# Fitting a minibinder to an RNase P protein

A phenylalanine projects from a helix of the ribonuclease P protein component from Burkholderiaceae, in a hydrophobic patch bordered by arginines and lysines. That patch is the site for our 72-residue helical minibinder. All structures and binding changes here are predicted computationally, and none is confirmed by measurement.

Target: MGLDPLRAQAAFPKAARLLKTDEFSSVFRLRPWRRSAHFVVYARPTGHEARLGLVIGKKFAPRATTRNLVRRIAREAFRVRRAEFGGWDILLRLHARFDKTAFPSAASPLLKALCRTEIEELLTKTAREIARRQSAPVHNGTAHD

Starting binder: SVAEEEEAIVRAGESFLRRYARPGHSRAEIEAAIAAFQRTHKGYADLGDPKYNDILWLLDFIVGVRDELLEQ

Predicted starting complex, target first:
């Protein structure tokens, strides 16, 4: 953890958001990189400090408690690993409903664990792909990949 | 072309967000606009064209972006 982990968590809300009013058009030009059972990750190079965008829509999570749970998990996972995504915008989209029989509560330890597992795996795969694309320019010169 | 069709759908999504990711619209108006967008592209489903799945994927994405923007 950093010197002020609570400050770091609080300092992430609007400044780290990808989805702003003046960036509508750029969102739909993102390309999907990886999928899990419930999430899709999109990424694009930007050359500036890493940002996380979230699309946690009402169609796939009708209850606000569930959407906020997912947002908290995603933001925390991204924040502690933000250095891995420098120079990139990352967007995480929920695109499948959670099985109501398996997850009847709007928020539960079981649902939290599911989301954390999927999001961490997606972030890991994304970070590996970013590292592959950046491995050649160790010096101010030639891209290899 | 496929690239031109994808771009047209992206532009339609941008237009939808410019109009409906703003305060002052009722829930019923937004739902009707979403339904109208779906109906405009239903013809691909009637023909069994796999592009319909891509259009649904993009529509769900556009609507999800709207939901996210309004909850900020």
């Amino acid at each position: 953890m950093g010197l002020d982990p609570l400050r770091a968590q609080a300092a992430f809300p609007k400044a780290a958001r990808l989805l702003k009013t003046d960036e509508f058009s750029s969102v739909f030009r993102l390309r999907p990189w990886r999928r899990s059972a419930h999430f899709v990750v999109y990424a694009r190079p930007t050359g500036h400090e890493a940002r996380l965008g979230l699309v946690i829509g009402k169609k796939f999570a009708p209850r606000a408690t569930t959407r906020n749970l997912v947002r908290r998990i995603a933001r925390e996972a991204f924040r502690v690993r933000r250095a891995e995504f420098g120079g990139w915008d990352i967007l995480l989209r929920l695109h499948a409903r959670f099985d109501k029989t398996a997850f009847p509560s709007a928020a539960s330890p079981l649902l939290k664990a599911l989301c954390r597992t999927e999001i961490e795996e997606l972030l890991t795969k994304t970070a590996r792909e970013i590292a592959r694309r950046q491995s050649a320019p160790v010096h101010n010169g030639t891209a290899h990949d | 072309s496929v690239a031109e069709e994808e771009e047209a759908i992206v532009r339609a999504g941008e237009s939808f967000l410019r109009r409906y990711a703003r305060p002052g619209h009722s829930r019923a108006e937004i739902e009707a606009a979403i339904a109208a967008f779906q109906r405009t592209h239903k013809g691909y489903a009637d023909l069994g064209d796999p592009k319909y799945n891509d259009i649904l994927w993009l529509l769900d994405f556009i609507v999800g972006v709207r939901d996210e923007l309004l909850e900020q």

Each step mutates the binder and compares it with the current lead, initially the starting design.

## The hydrophobic patch and its rim

Step 1 changes D to Y at position 60 and F to L at 61. D60 pairs with target K59, while F61 nestles among target V27, F28, Y42, V55, L91 and R93. These mutations would impair recognition. True?

Prediction: True, severely. No reliable bound structure emerges, so new contacts cannot be read. Losing both a charge pair and a large ring probably undermines the fit.

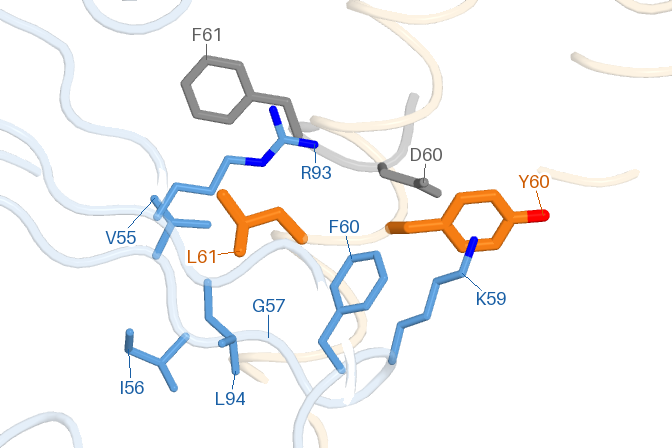
Mutations at 60 and 61 near target V55, K59 and R93, with old side chains gray, new ones orange and target residues blue. Throughout, dashed lines are the polar contacts of just the one model drawn; the description keeps to bonds found in a majority of the models.

Step 2 tries L to R at position 17 and D to S at 67. L17 rests against target F24 and F28, and D67 hydrogen-bonds to target K58's backbone. What happens to binding?

Prediction: It gets much weaker, with no dependable docking. Arginine likely suits neither the aromatic patch nor its positive surroundings.

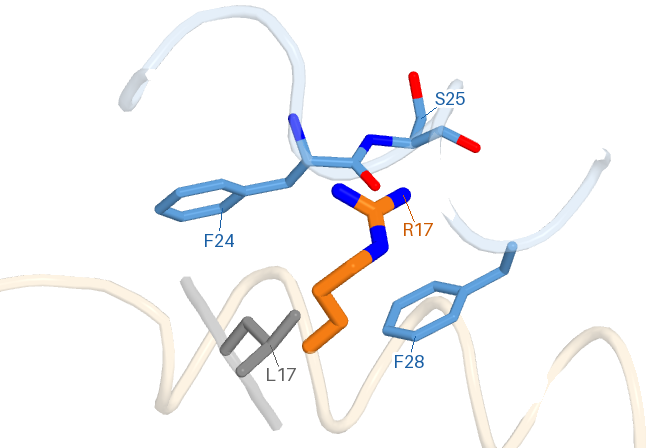
L to R at 17 beside target F24 and F28.

Step 3 makes L to V at position 69 and E to R at 71. L69 touches target L19 and F24, and E71 pairs with target R67 and R71. Is binding worse or better?

Prediction: Far worse, and the binder's placement is uncertain. Reversing the charge plausibly turns attraction into repulsion.

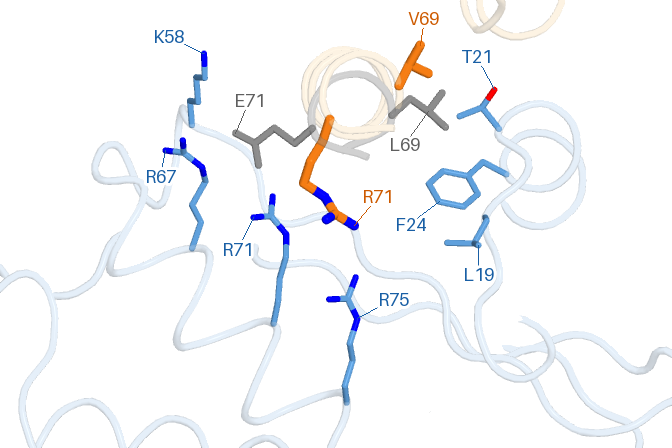
Mutations at 69 and 71 near target F24, R67 and R71.

Step 4 combines W to F at position 57 with F to L at 61. W57 lies against target R35, V40, R93 and H95 and hydrogen-bonds to target Y42; F61 fills the neighboring pocket. Recognition would suffer. True?

Prediction: True. F57 touches only target Y42 and R93, and L61 only target V27 and V55. Binder D60 gains a salt bridge to target R93, but leucine probably underfills the pocket.

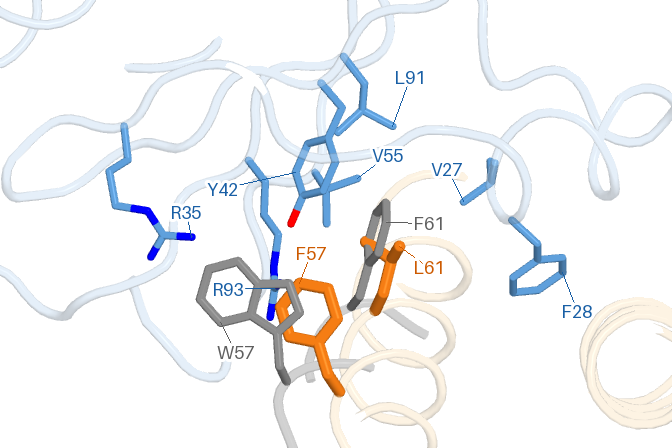
Mutations at 57 and 61 among target V27, Y42, V55 and R93.

Step 5 brings V to P at position 65 and E to T at 71. V65 contacts target F28 and V55, while E71 faces the target's arginine pair. How does binding respond?

Prediction: It weakens sharply, leaving no credible complex. Proline may distort the third helix just as threonine removes a useful charge.

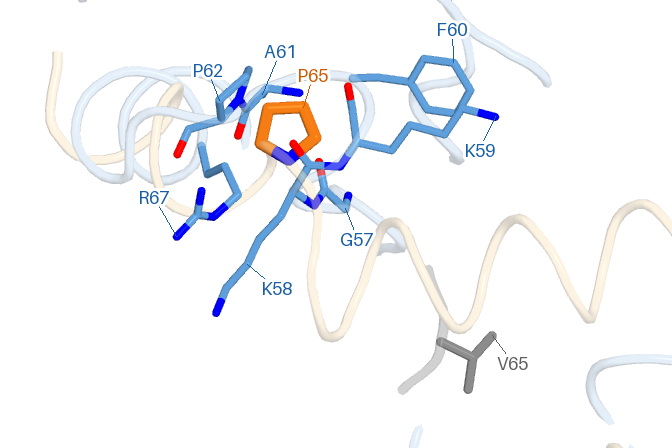
V to P at 65, with target K58, K59 and R67.

Step 6 changes V to L at position 10, L to Y at 17, E to H at 71 and Q to E at 72. V10 and L17 flank target F28, E71 forms salt bridges, and Q72 hydrogen-bonds to target L19's backbone. Worse or better?

Prediction: Much worse, without a settled binding mode. Crowding near target F28 and the lost acid at 71 are both plausible causes.

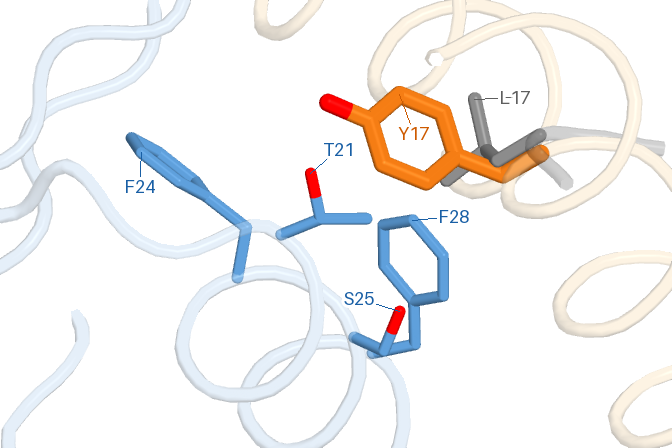
L to Y at 17 beside target F24 and F28.

Step 7 pairs F to V at position 61, in the pocket, with L to I at 69, against target L19 and F24. This would impair recognition. True?

Prediction: True, badly; docking becomes unreliable. Both replacements are hydrophobic, suggesting that size and shape matter too.

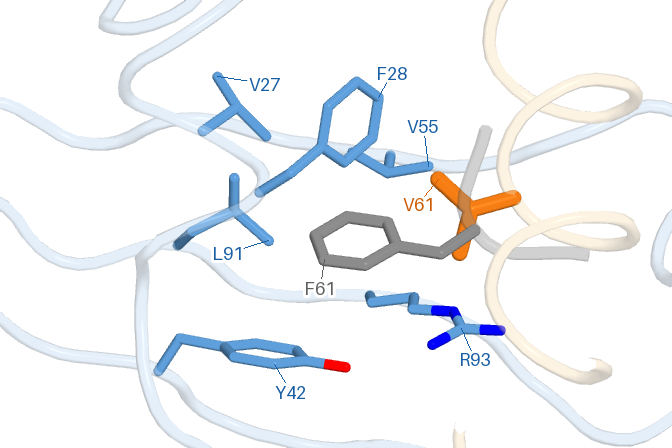
F to V at 61 among target V27, F28, Y42 and L91.

Step 8 tries G to W at position 13, L to A at 17, F to L at 61 and E to Q at 71. G13 grazes target F28, L17 and F61 press against it, and E71 engages target arginines. What happens to binding?

Prediction: It falls steeply, with no trustworthy structure. Tryptophan may not fit where glycine sits, and the other mutations remove packing or charge.

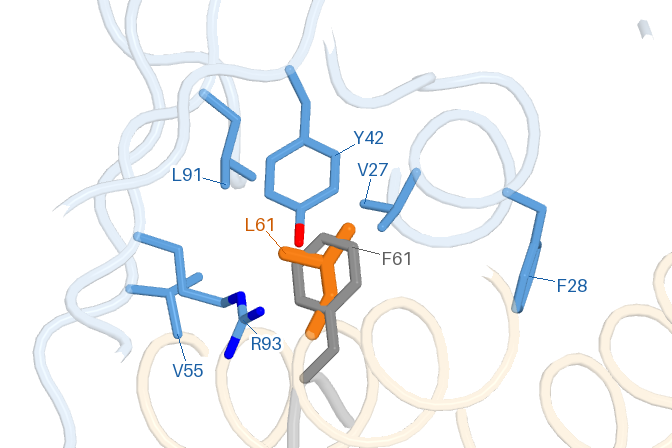
F to L at 61 among target F28, Y42 and V55.

## Charged and polar edges

Step 9 makes E to D at position 14, D to N at 60, E to L at 71 and Q to E at 72. The original acids pair with target R29, K59 and R67/R71, respectively, and Q72 meets target L19's backbone. Is binding worse or better?

Prediction: Far worse, with no clear placement. Neutralizing 60 and 71 probably costs attraction to this basic surface.

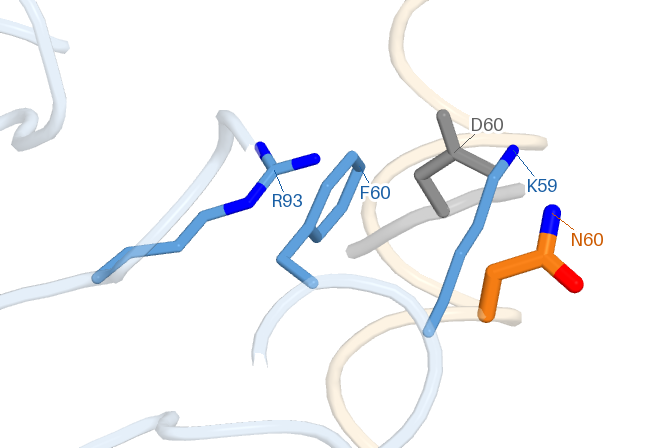
D to N at 60 near target K59, F60 and R93.

Step 10 changes E to F at position 7, D to E at 60, E to Y at 68 and L to S at 69. E7, D60 and E68 pair with target R29, K59 and R71, respectively, and L69 touches target F24. Recognition would decline. True?

Prediction: True, steeply, and no convincing complex forms. E68 also hydrogen-bonds to target I56's backbone, a dual role tyrosine is unlikely to reproduce.

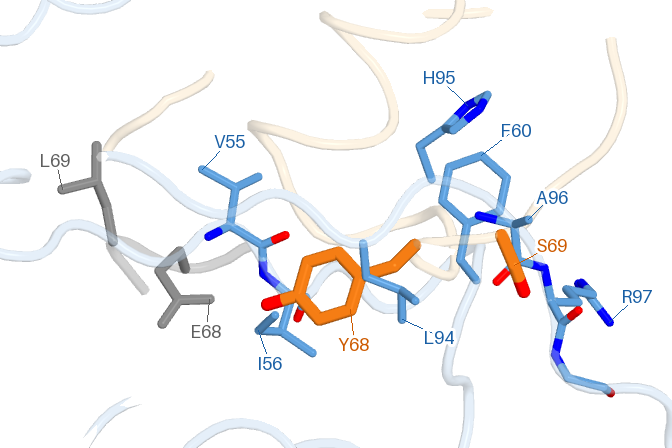
Mutations at 68 and 69, with target V55, I56 and F60.

Step 11 combines E to Y at position 14, which contacts target S25 and R29, with E to D at 68, which reaches target I56 and R71. What becomes of binding?

Prediction: It gets much weaker, and the docking is unresolved. Tyrosine drops a charge, while aspartate may be too short to reach both partners.

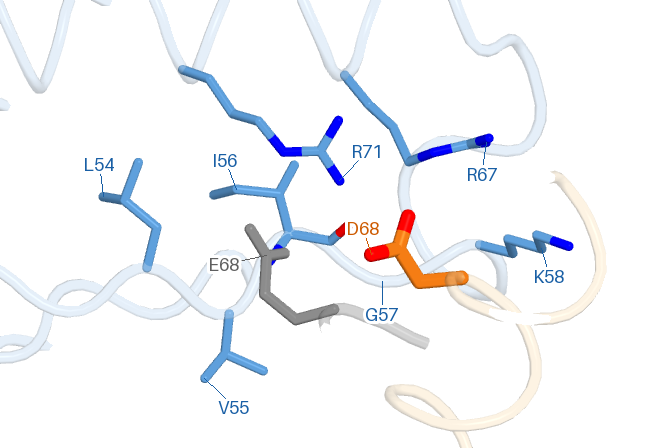
E to D at 68 near target I56 and R71.

## Around target T21 and F24

Step 12 brings L to Q at position 17, R to F at 18, R to G at 27 and L to F at 69. Both leucines lean on target F24, R18 brushes it, and R27 has no lasting contact. Worse or better?

Prediction: Much worse, with no reliable arrangement. Glutamine may cover the aromatic patch poorly, and glycine could loosen the second helix.

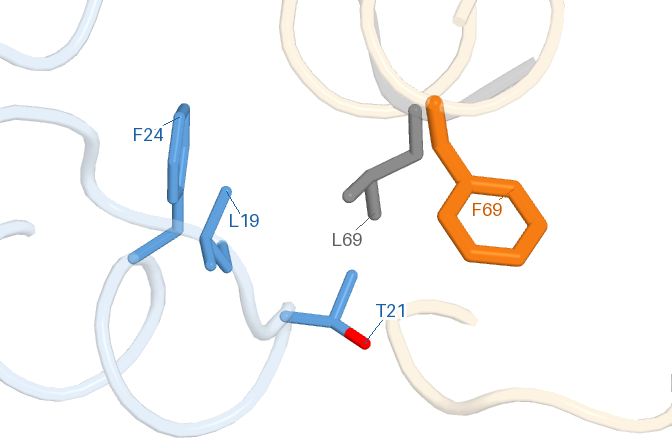
L to F at 69 near target L19, T21 and F24.

Step 13 tries R to H at position 18 and A to K at 21. R18 only skims target F24, and A21 has no stable partner. This would impair recognition. True?

Prediction: Not true; recognition improves greatly, making this the current lead. K21 pairs with target D22 and hydrogen-bonds to target T21's backbone, H18 makes no steady contact, and binder D67 gains a salt bridge to target R67. The new pairings may help, as may removing an arginine near a basic target; the effects cannot be separated.

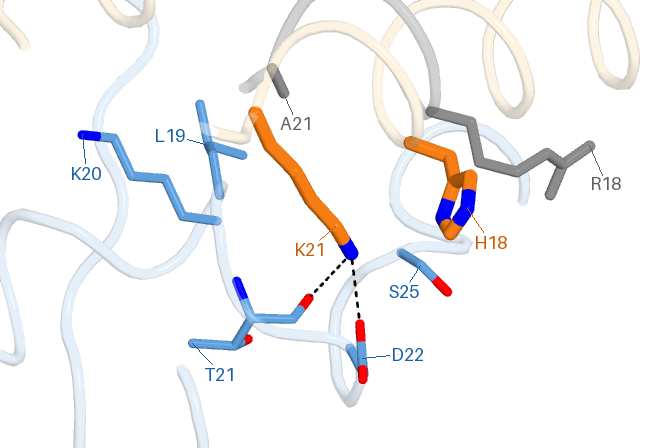
Mutations at 18 and 21 near target T21 and D22.

## The basic face and neighboring helices

Step 14 changes W to E at position 57 and D to E at 67. W57 spreads across target R35, V40, R93 and H95, while D67 pairs with target K58 and R67. What happens to binding?

Prediction: It improves, and both mutations join the current lead. E57 forms salt bridges with target R35 and R93. E67 loses its predecessor's salt bridges but still holds target K58's backbone. Charge matching at 57 plausibly outweighs the lost packing, though neither mutation is tested alone.

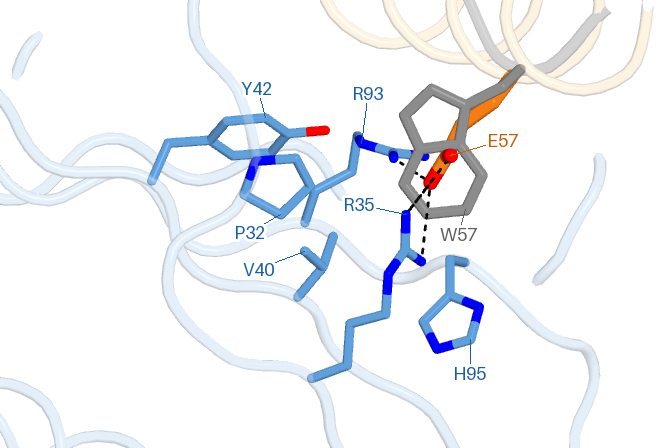
W to E at 57 near target R35, Y42 and R93.

Step 15 makes V to E at position 10, E to D at 57, D to H at 60 and E to D at 68. V10 touches target F28 and R29, and the acids pair with target R35/R93, K59 and R71, respectively. Is binding worse or better?

Prediction: Far worse, without a credible docking. Shortened acids may miss their partners, and histidine gives up the charge at 60.

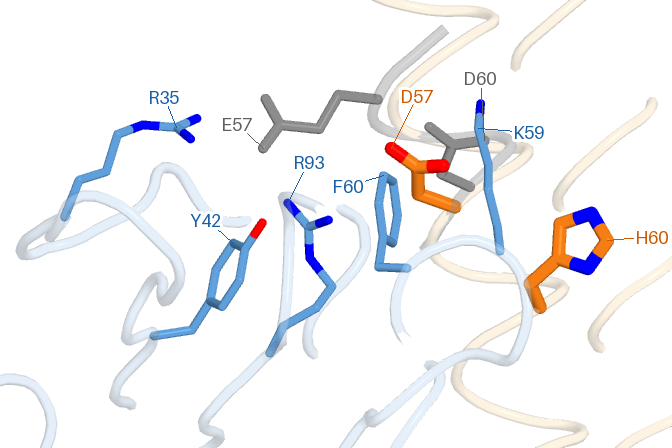
Mutations at 57 and 60 near target R35, K59 and R93.

Step 16 pairs V to I at position 10, against target F28 and R29, with T to A at 40, which has no regular target contact. Recognition would suffer. True?

Prediction: Not true; it stays about level, so the current lead stands. I10 keeps the same partners and A40 has none, suggesting room for a slightly larger side chain at 10.

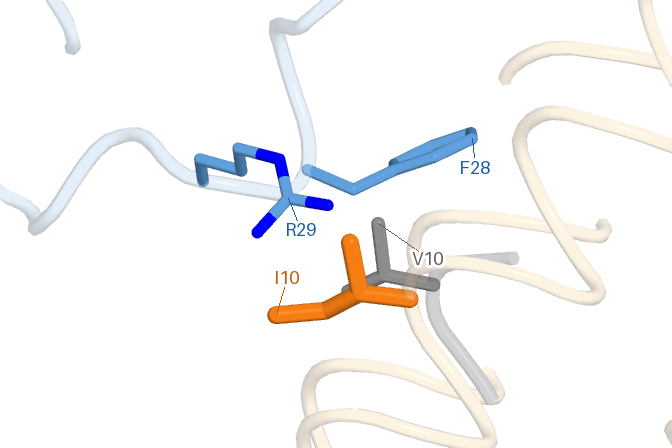
V to I at 10 beside target F28 and R29.

Step 17 tries E to D at positions 6 and 7, L to F at 17 and L to M at 69. E6 and E7 pair with target R31 and R29, L17 touches target F28, and L69 target F24. How does binding respond?

Prediction: It drops sharply, leaving the placement in doubt. These mutations preserve chemical character, so altered reach and shape are likely culprits.

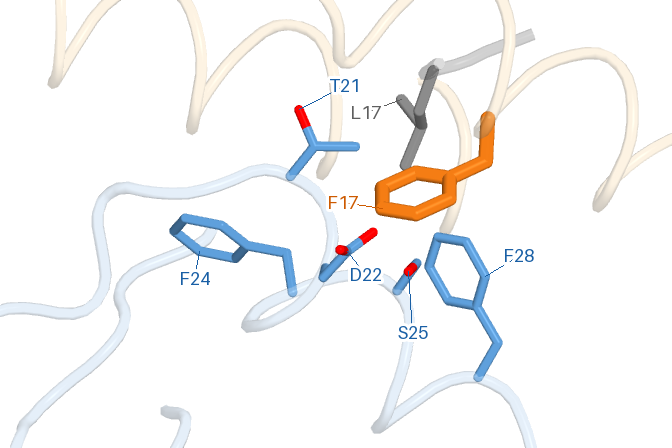
L to F at 17 near target T21, S25 and F28.

Step 18 changes L to Q at position 17, D to E at 54, and E to M at both 57 and 68. L17 covers target F28, D54 has no fixed partner, and both glutamates bind target arginines. Worse or better?

Prediction: Much worse, with no dependable complex. Methionine offers length without charge, probably a poor trade here.

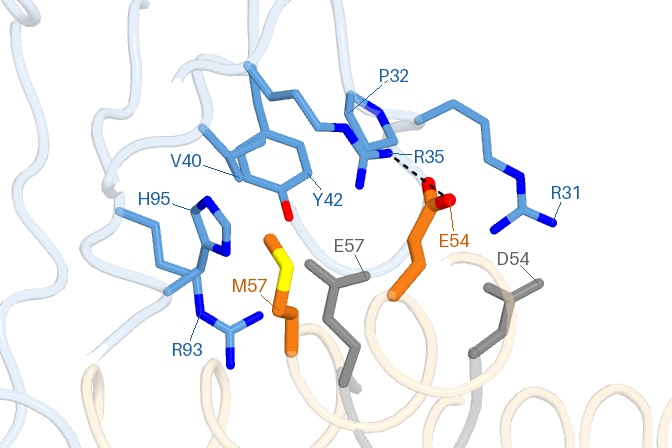
Mutations at 54 and 57 near target R35 and R93.

Step 19 makes K to A at position 21, H to L at 25, V to T at 65 and R to I at 66. K21 pairs with target D22, V65 touches target F24, F28 and V55, and H25 and R66 lack steady contacts. This would impair recognition. True?

Prediction: Not true; recognition improves, and this becomes the current lead. A21 just grazes target D22, T65 retains only target F28, and L25 and I66 have no steady partners. Binder H41 gains a hydrogen bond to target K59, but the contacts hardly explain the gain. Shedding positive charge may help, and the K21 salt bridge appears dispensable.

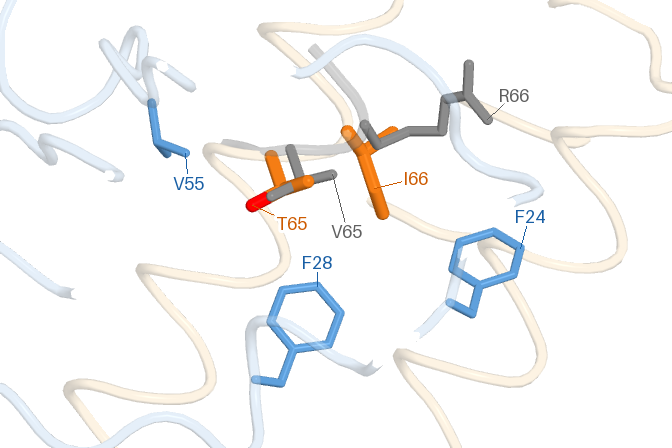
Mutations at 65 and 66 near target F24, F28 and V55.

## What this target wants

The best design comes from step 19 and is predicted to bind far better than the start. It carries H18, L25, E57, T65, I66 and E67, with alanine restored at 21.

Final binder: SVAEEEEAIVRAGESFLHRYARPGLSRAEIEAAIAAFQRTHKGYADLGDPKYNDILELLDFIVGTIEELLEQ

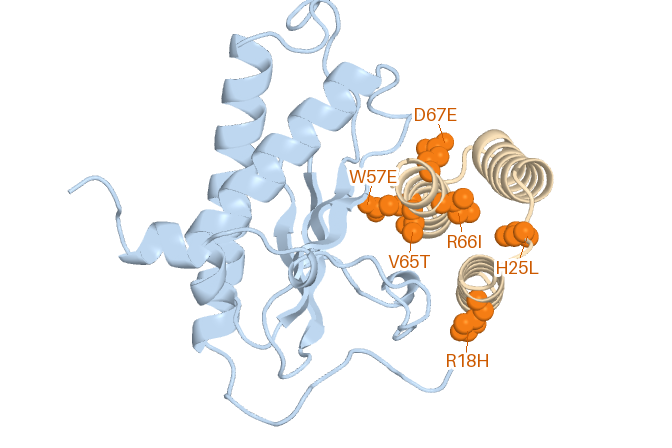
The final complex, with the target pale blue, the binder pale orange and side chains that differ from the start as orange spheres.

Because mutations always come in groups, individual preferences are inferences. The predictions favor a hydrophobic center around target F28: phenylalanine filling the pocket from binder position 61, leucine at 17, valine or isoleucine at 10, and a compact residue such as threonine at 65.

Around it, they favor binder acids facing target bases: E7 and E14 for R29, E57 for R35 and R93, D60 for K59, E68 for R71, and E71 for R67 and R71. Binder E67 and E68 also hold the target's backbone.

They disfavor combinations that shrink F61, replace L17 or L69, put proline in the third helix, or shorten, neutralize or reverse the acids that form these salt bridges.